Sequence changes in a minibinder designed against ApaG

The target was the Co2+/Mg2+ efflux protein ApaG from a Flavobacteriales bacterium.

Target sequence: MESLTTEGVEVTVKNNFEEELSDPTKPEFIFSYQISIKNDNNYPIQLLSRKWFVFDSKGDHYEVEGNGVIGKQPKLNPENSHKYESGTSLTSPIGRMRGYYIMENMISKEKFKVYIPEFDLIAPFVLN

Starting binder sequence: MIKKIDIIEMILKILRKLKKEIDEDSDDEDDKVDVENFDYEIDEENGDLKAELFLLSKSRPQIKFTFTKKLKER

All structures and effects on binding were computed rather than measured, and are at best reasonable estimates.

The first candidate, with the binder changes Glu36Asp and Glu41Asp, was predicted to be unfavorable for binding. Asp36 kept the backbone hydrogen bond to target Ser89 and no longer lay near the like-charged target Glu28. The shorter Asp41 lost the salt bridge to target Lys72 and only grazed Ile70, which may have outweighed that relief.

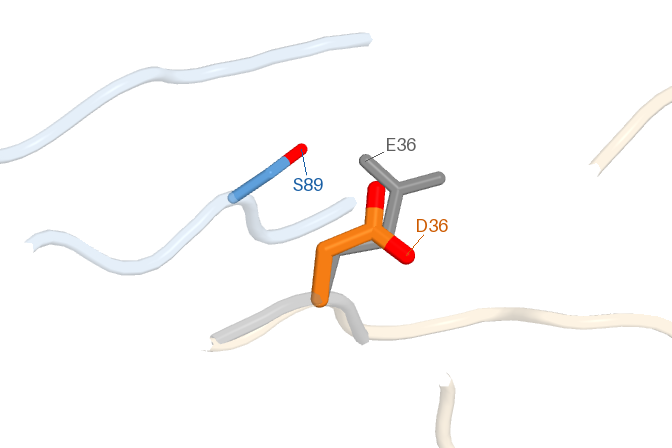
Glu36Asp beside target Ser89, with the old side chain in gray, the new one in orange and target residues in blue. Throughout, dashed lines are the polar contacts of just the one model drawn; some don't hold up in repeat predictions, and the text doesn't count them.

Versus the running best, a candidate with Arg16Asn, Asp34Met, Phe38Asn and Tyr40Asn was predicted to bind far worse. It could not be placed reliably on the target. Arg16 had formed a salt bridge with target Glu28, and Asp34 a hydrogen bond with target Tyr62. Phe38 and Tyr40 had paired through their backbones with target Gly87 and Glu85, so losing their rings may have unsettled this strand pairing.

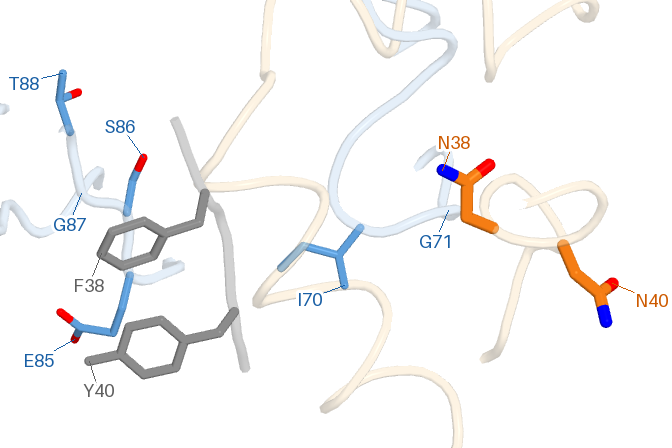
Phe38Asn and Tyr40Asn, overlaid on the earlier pose, near target Glu85, Ser86 and Gly87.

Taken together, Leu12Glu, Asp39Pro, Tyr40Phe and Ser57Arg appeared in the prediction to disfavor binding strongly. Again no dependable pose emerged. Glu12 put a charge where the binder's helix had rested on target Leu21 and Ile30. Proline, which fits strands poorly, replaced an aspartate that had bonded to target Arg50 and Ser86. Either could have been responsible, although the other changes could not be excluded.

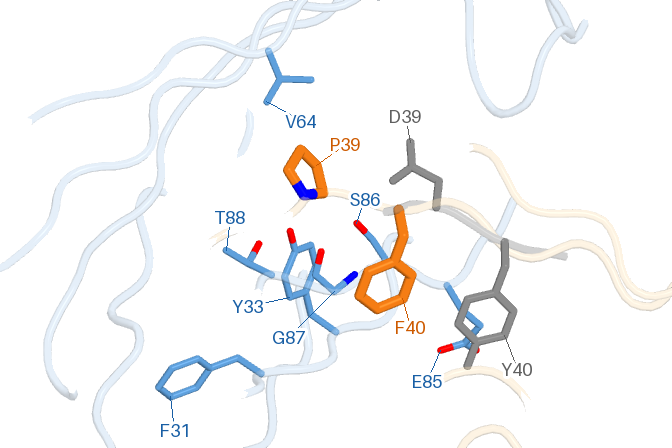
Asp39Pro and Tyr40Phe, overlaid on the earlier pose, near target Tyr33, Glu85 and Ser86.

Under Ile8Val, Glu9Asp, Asp39Leu and Lys50Glu, the computed affinity moved sharply downward. The binder adopted a different pose. Val8 still touched target Leu21, but Asp9 did not. Leu39 lay against target Trp52 and Val64, while binder Glu50 took over the salt bridge to target Arg50. Moving the acid from position 39 to 50 may have driven the shift.

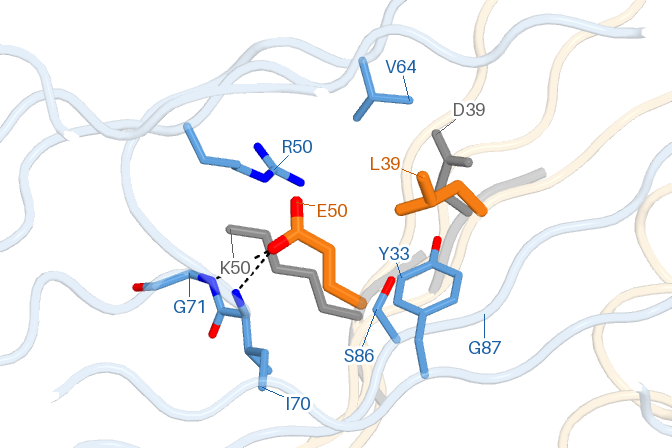
Asp39Leu and Lys50Glu, with the old binder overlaid on the new pose, near target Arg50, Val64 and Ile70.

The combination of Asp34Asn, Glu36Arg, Phe38Leu and Glu52Arg was predicted to be highly unfavorable. Its placement was too uncertain for contacts to be assigned. Glu52, in the binder's second strand, had formed a salt bridge with target Arg50, so repulsion between arginines was one plausible cause.

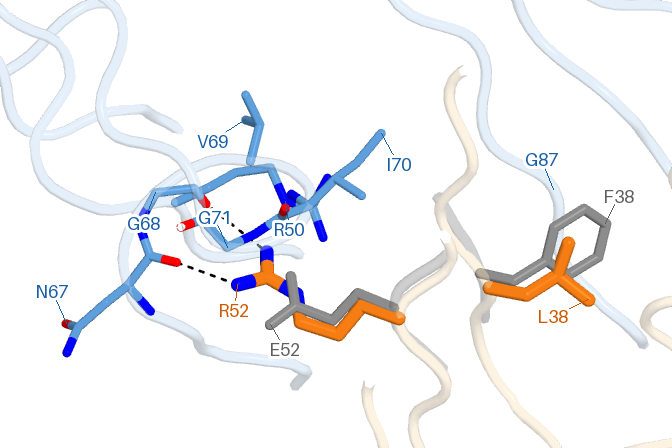
Glu52Arg and Phe38Leu near target Arg50, Ile70 and Gly87.

Compared with the running best, the candidate carrying Glu52Lys and Phe54Leu was expected to bind much worse. Lys52 placed a positive charge beside target Arg50 and lost the hydrogen bond to the backbone of target Ile70. Leu54 retained target Val64 but no longer reached Arg50. The result again suggested that a base suited position 52 poorly, although Phe54Leu may have contributed.

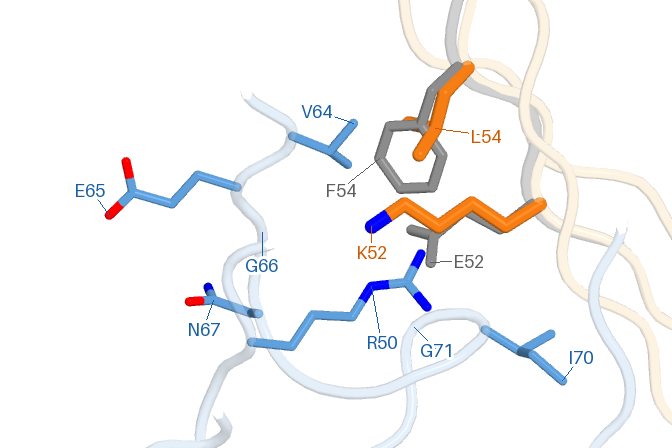
Glu52Lys and Phe54Leu near target Arg50, Val64 and Ile70.

As a group, Asp25Lys, Ser26Val, Glu36Leu and Arg60Lys appeared to favor binding in the model. Only position 36 made persistent contact with the target. Leucine there removed the negative charge near target Glu28, preserved the strand pairing with Ser89 and added hydrogen bonding to that residue through the binder's backbone. This was the most direct explanation, though it was not tested alone. All four changes were carried forward in the new running best.

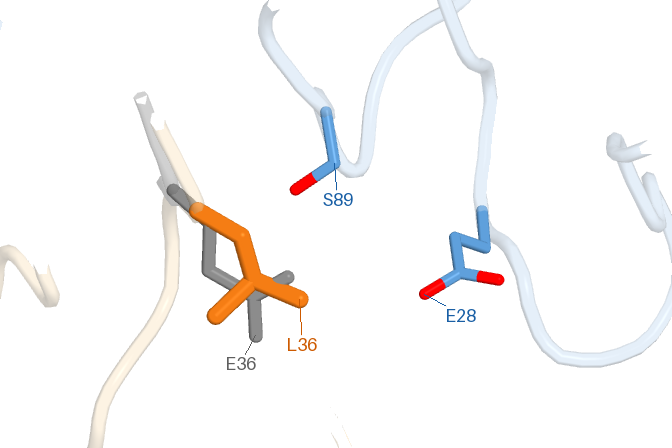
Glu36Leu near target Glu28 and Ser89.

With Leu12Val, Arg16Glu, Asp34Ser and Tyr40Arg, the predicted affinity fell. Val12 kept target Ile30 but lost Leu21, and Ser34 lost the hydrogen bond to target Tyr62. Glu16 gained a salt bridge to target Lys26, but faced the like charge of Glu28 and gave up a hydrogen bond to the Leu21 backbone. A new salt bridge from Arg40 to target Glu85 apparently did not compensate.

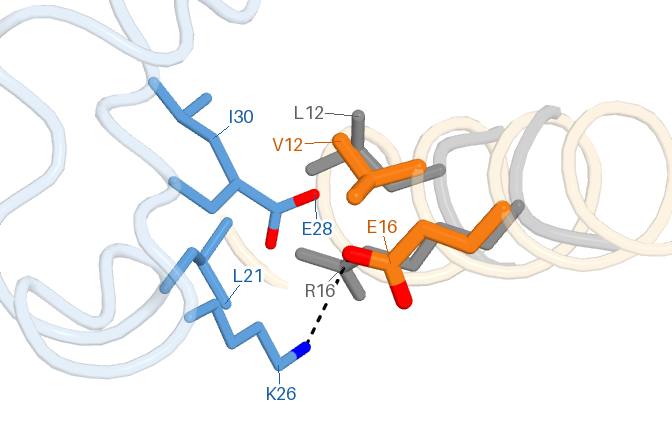
Arg16Glu and Leu12Val near target Leu21, Lys26, Glu28 and Ile30.

Lys4Arg with Phe38Leu was computed to be unfavorable for binding. Arg4 kept the salt bridge to target Glu85 and added polar contacts with Glu18 and Ser32. Leu38 retained its backbone hydrogen bonds but no longer lay against target Ser86. The broad phenylalanine ring probably covered the small residues of this target strand better.

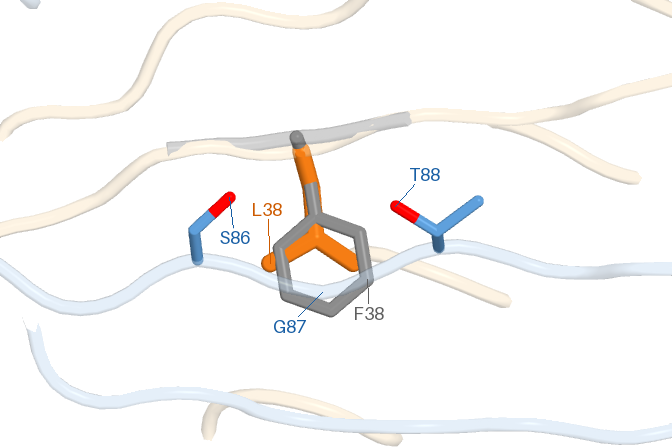
Phe38Leu near target Ser86, Gly87 and Thr88.

Relative to the running best, a candidate with Val35Leu, Glu41Ala, Lys58Arg and Gln62Asn was predicted to bind worse. Leu35 added contact with target Val54, but the other changes removed polar interactions. Ala41 lost the salt bridge to target Lys72, Arg58 lost the one to target Asp60, and the shorter Asn62 lost the hydrogen bond to the backbone of target Glu65. Their separate effects could not be resolved.

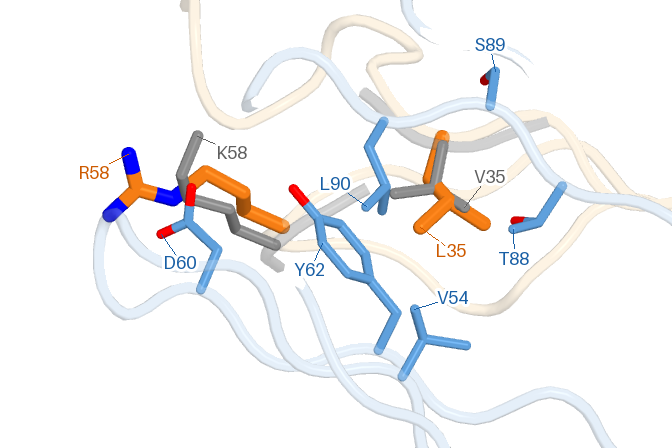
Val35Leu and Lys58Arg near target Val54, Asp60 and Tyr62.

Considered together, Leu12Met, Leu36Met, Glu41Lys and Glu52Asp appeared roughly binding-neutral in the prediction. Met12 still touched target Ile30, though not Leu21, and Met36 maintained the pairing with target Ser89. Lys41 left target Ile70 and Lys72 for His82, while Asp52 held the Ile70 backbone without bridging to target Arg50. Neither lost salt bridge therefore seemed essential. The running best was retained.

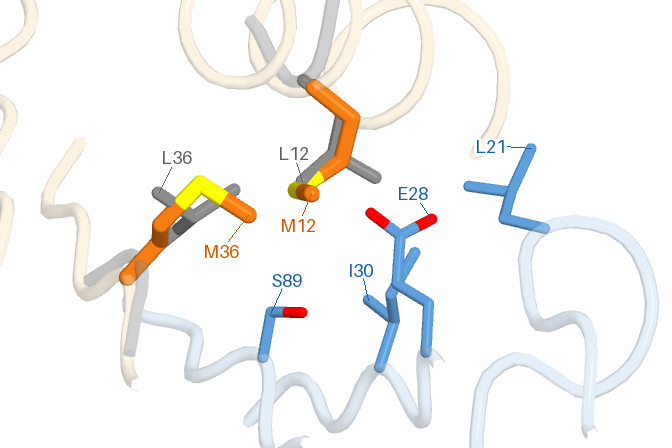
Leu36Met and Leu12Met near target Leu21, Ile30 and Ser89.

Under Glu9Arg and Thr66Leu, the modelled affinity moved upward. Arg9 rested on target Leu21, as the glutamate had. Thr66, in the binder's third strand, had made no lasting contact, whereas Leu66 packed against target Ile70 and Gly71. Binder Lys64 also gained a hydrogen bond to the backbone of target Glu65. The added nonpolar contact plausibly helped, and both changes entered the running best.

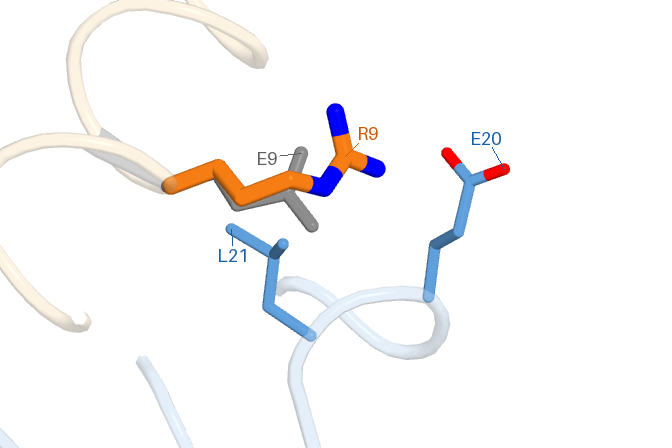
Glu9Arg near target Glu20 and Leu21.

Arg16Tyr with Asn37Ser was predicted to be unfavorable. Tyr16 exchanged the salt bridge with target Glu28 for a hydrogen bond and lost the bond to the Leu21 backbone. Asn37 had hydrogen-bonded to target Tyr33, Thr88 and the Gly87 backbone while touching Val64. The shorter serine kept only the bond to Gly87.

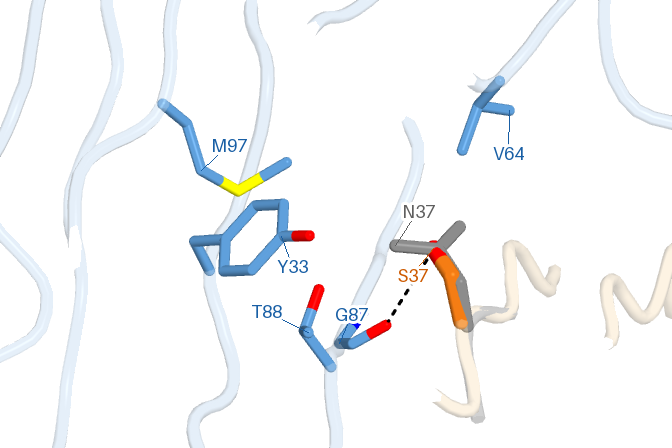
Asn37Ser near target Tyr33, Val64, Gly87 and Thr88.

Versus the running best, the candidate with Val35His and Asn37Ser was expected to bind worse. His35 gained contact with target Val54 and hydrogen bonds to Thr88 and the Ser89 backbone. However, Ser37 again lost most of the asparagine's interactions, and binder Lys58 no longer lay against target Asp60 and Tyr62.

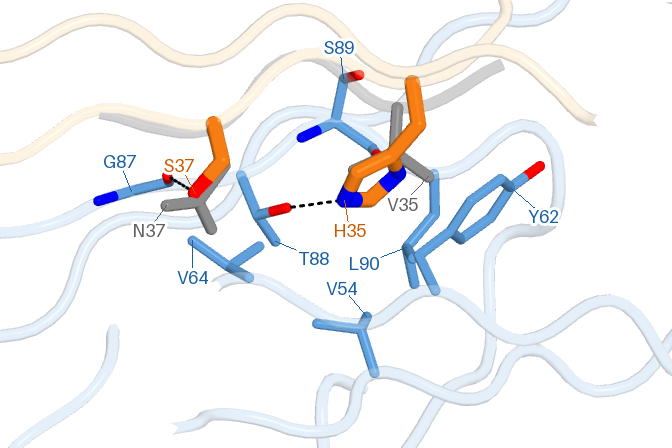
Asn37Ser and Val35His near target Tyr62, Gly87, Thr88 and Ser89.

As a pair, Ile5Val and Val35His appeared to disfavor binding in the model. Val5 kept target Leu21 but lost Glu20. His35 made the same new bonds, yet binder Lys58 again left its partners and binder Asp34 approached the like-charged target Asp60. That approach had also accompanied Leu35, suggesting that extra bulk at this position disturbed its neighbors.

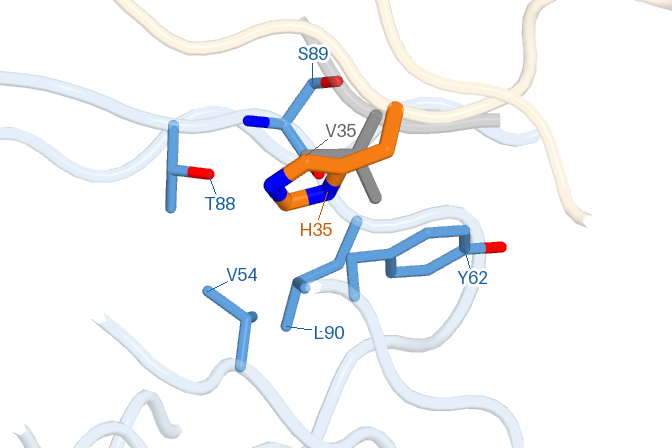
Val35His near target Val54, Tyr62, Thr88 and Ser89.

With Ile5Val, Arg16Lys, Asn37Ser and Ser57Thr, the predicted affinity declined. Val5 again lost target Glu20, and Lys16 kept the salt bridge to target Glu28 but not the bond to the Leu21 backbone. Thr57, like the serine, only brushed target Tyr62. Ser37 lost target Tyr33, Thr88 and Val64 as before, making it a likely contributor, although it was never tested alone.

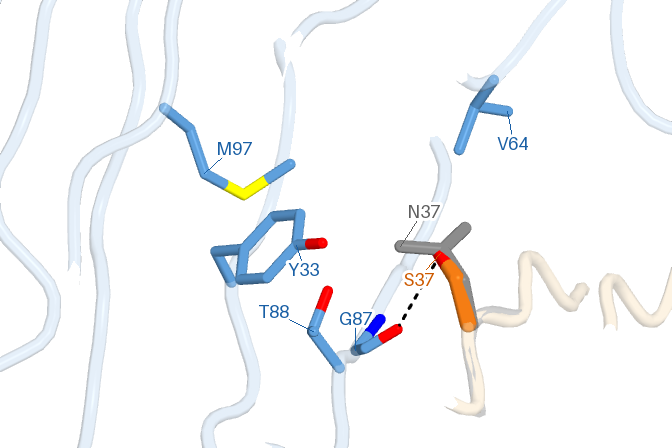
Asn37Ser near target Tyr33, Val64 and Thr88.

The best design overall carried Glu9Arg, Asp25Lys, Ser26Val, Glu36Leu, Arg60Lys and Thr66Leu. It was predicted to bind better than the starting design, with a confidently modelled interface.

Final binder sequence: MIKKIDIIRMILKILRKLKKEIDEKVDDEDDKVDVLNFDYEIDEENGDLKAELFLLSKSKPQIKFLFTKKLKER

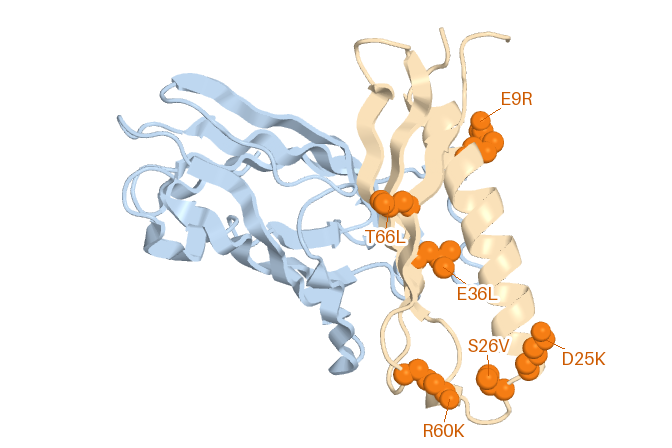
The final complex, with the target in pale blue, the binder in pale orange and side chains that differ from the start as orange spheres.

The predictions favored a binder whose strand at positions 36 to 40 paired with target residues Glu85 to Ser89. Along this strand they preferred compact Val35, an uncharged leucine or methionine at 36, Asn37 reaching target Tyr33 and Thr88, an aromatic ring at 38 and Asp39 facing target Arg50. On the helix, they favored nonpolar Ile5, Ile8 and Leu12 around target Leu21, with Arg16 bridging to target Glu28. An acid at binder position 52 and a leucine at 66 suited the target loop around Ile70.

The models argued against a positive charge at binder position 52, loss of the acid at 39, serine at 37, smaller side chains at 38 and bulkier ones at 35. Additional polar contacts did not reliably improve predicted binding. Because every candidate combined changes, these preferences for individual positions remained inferences.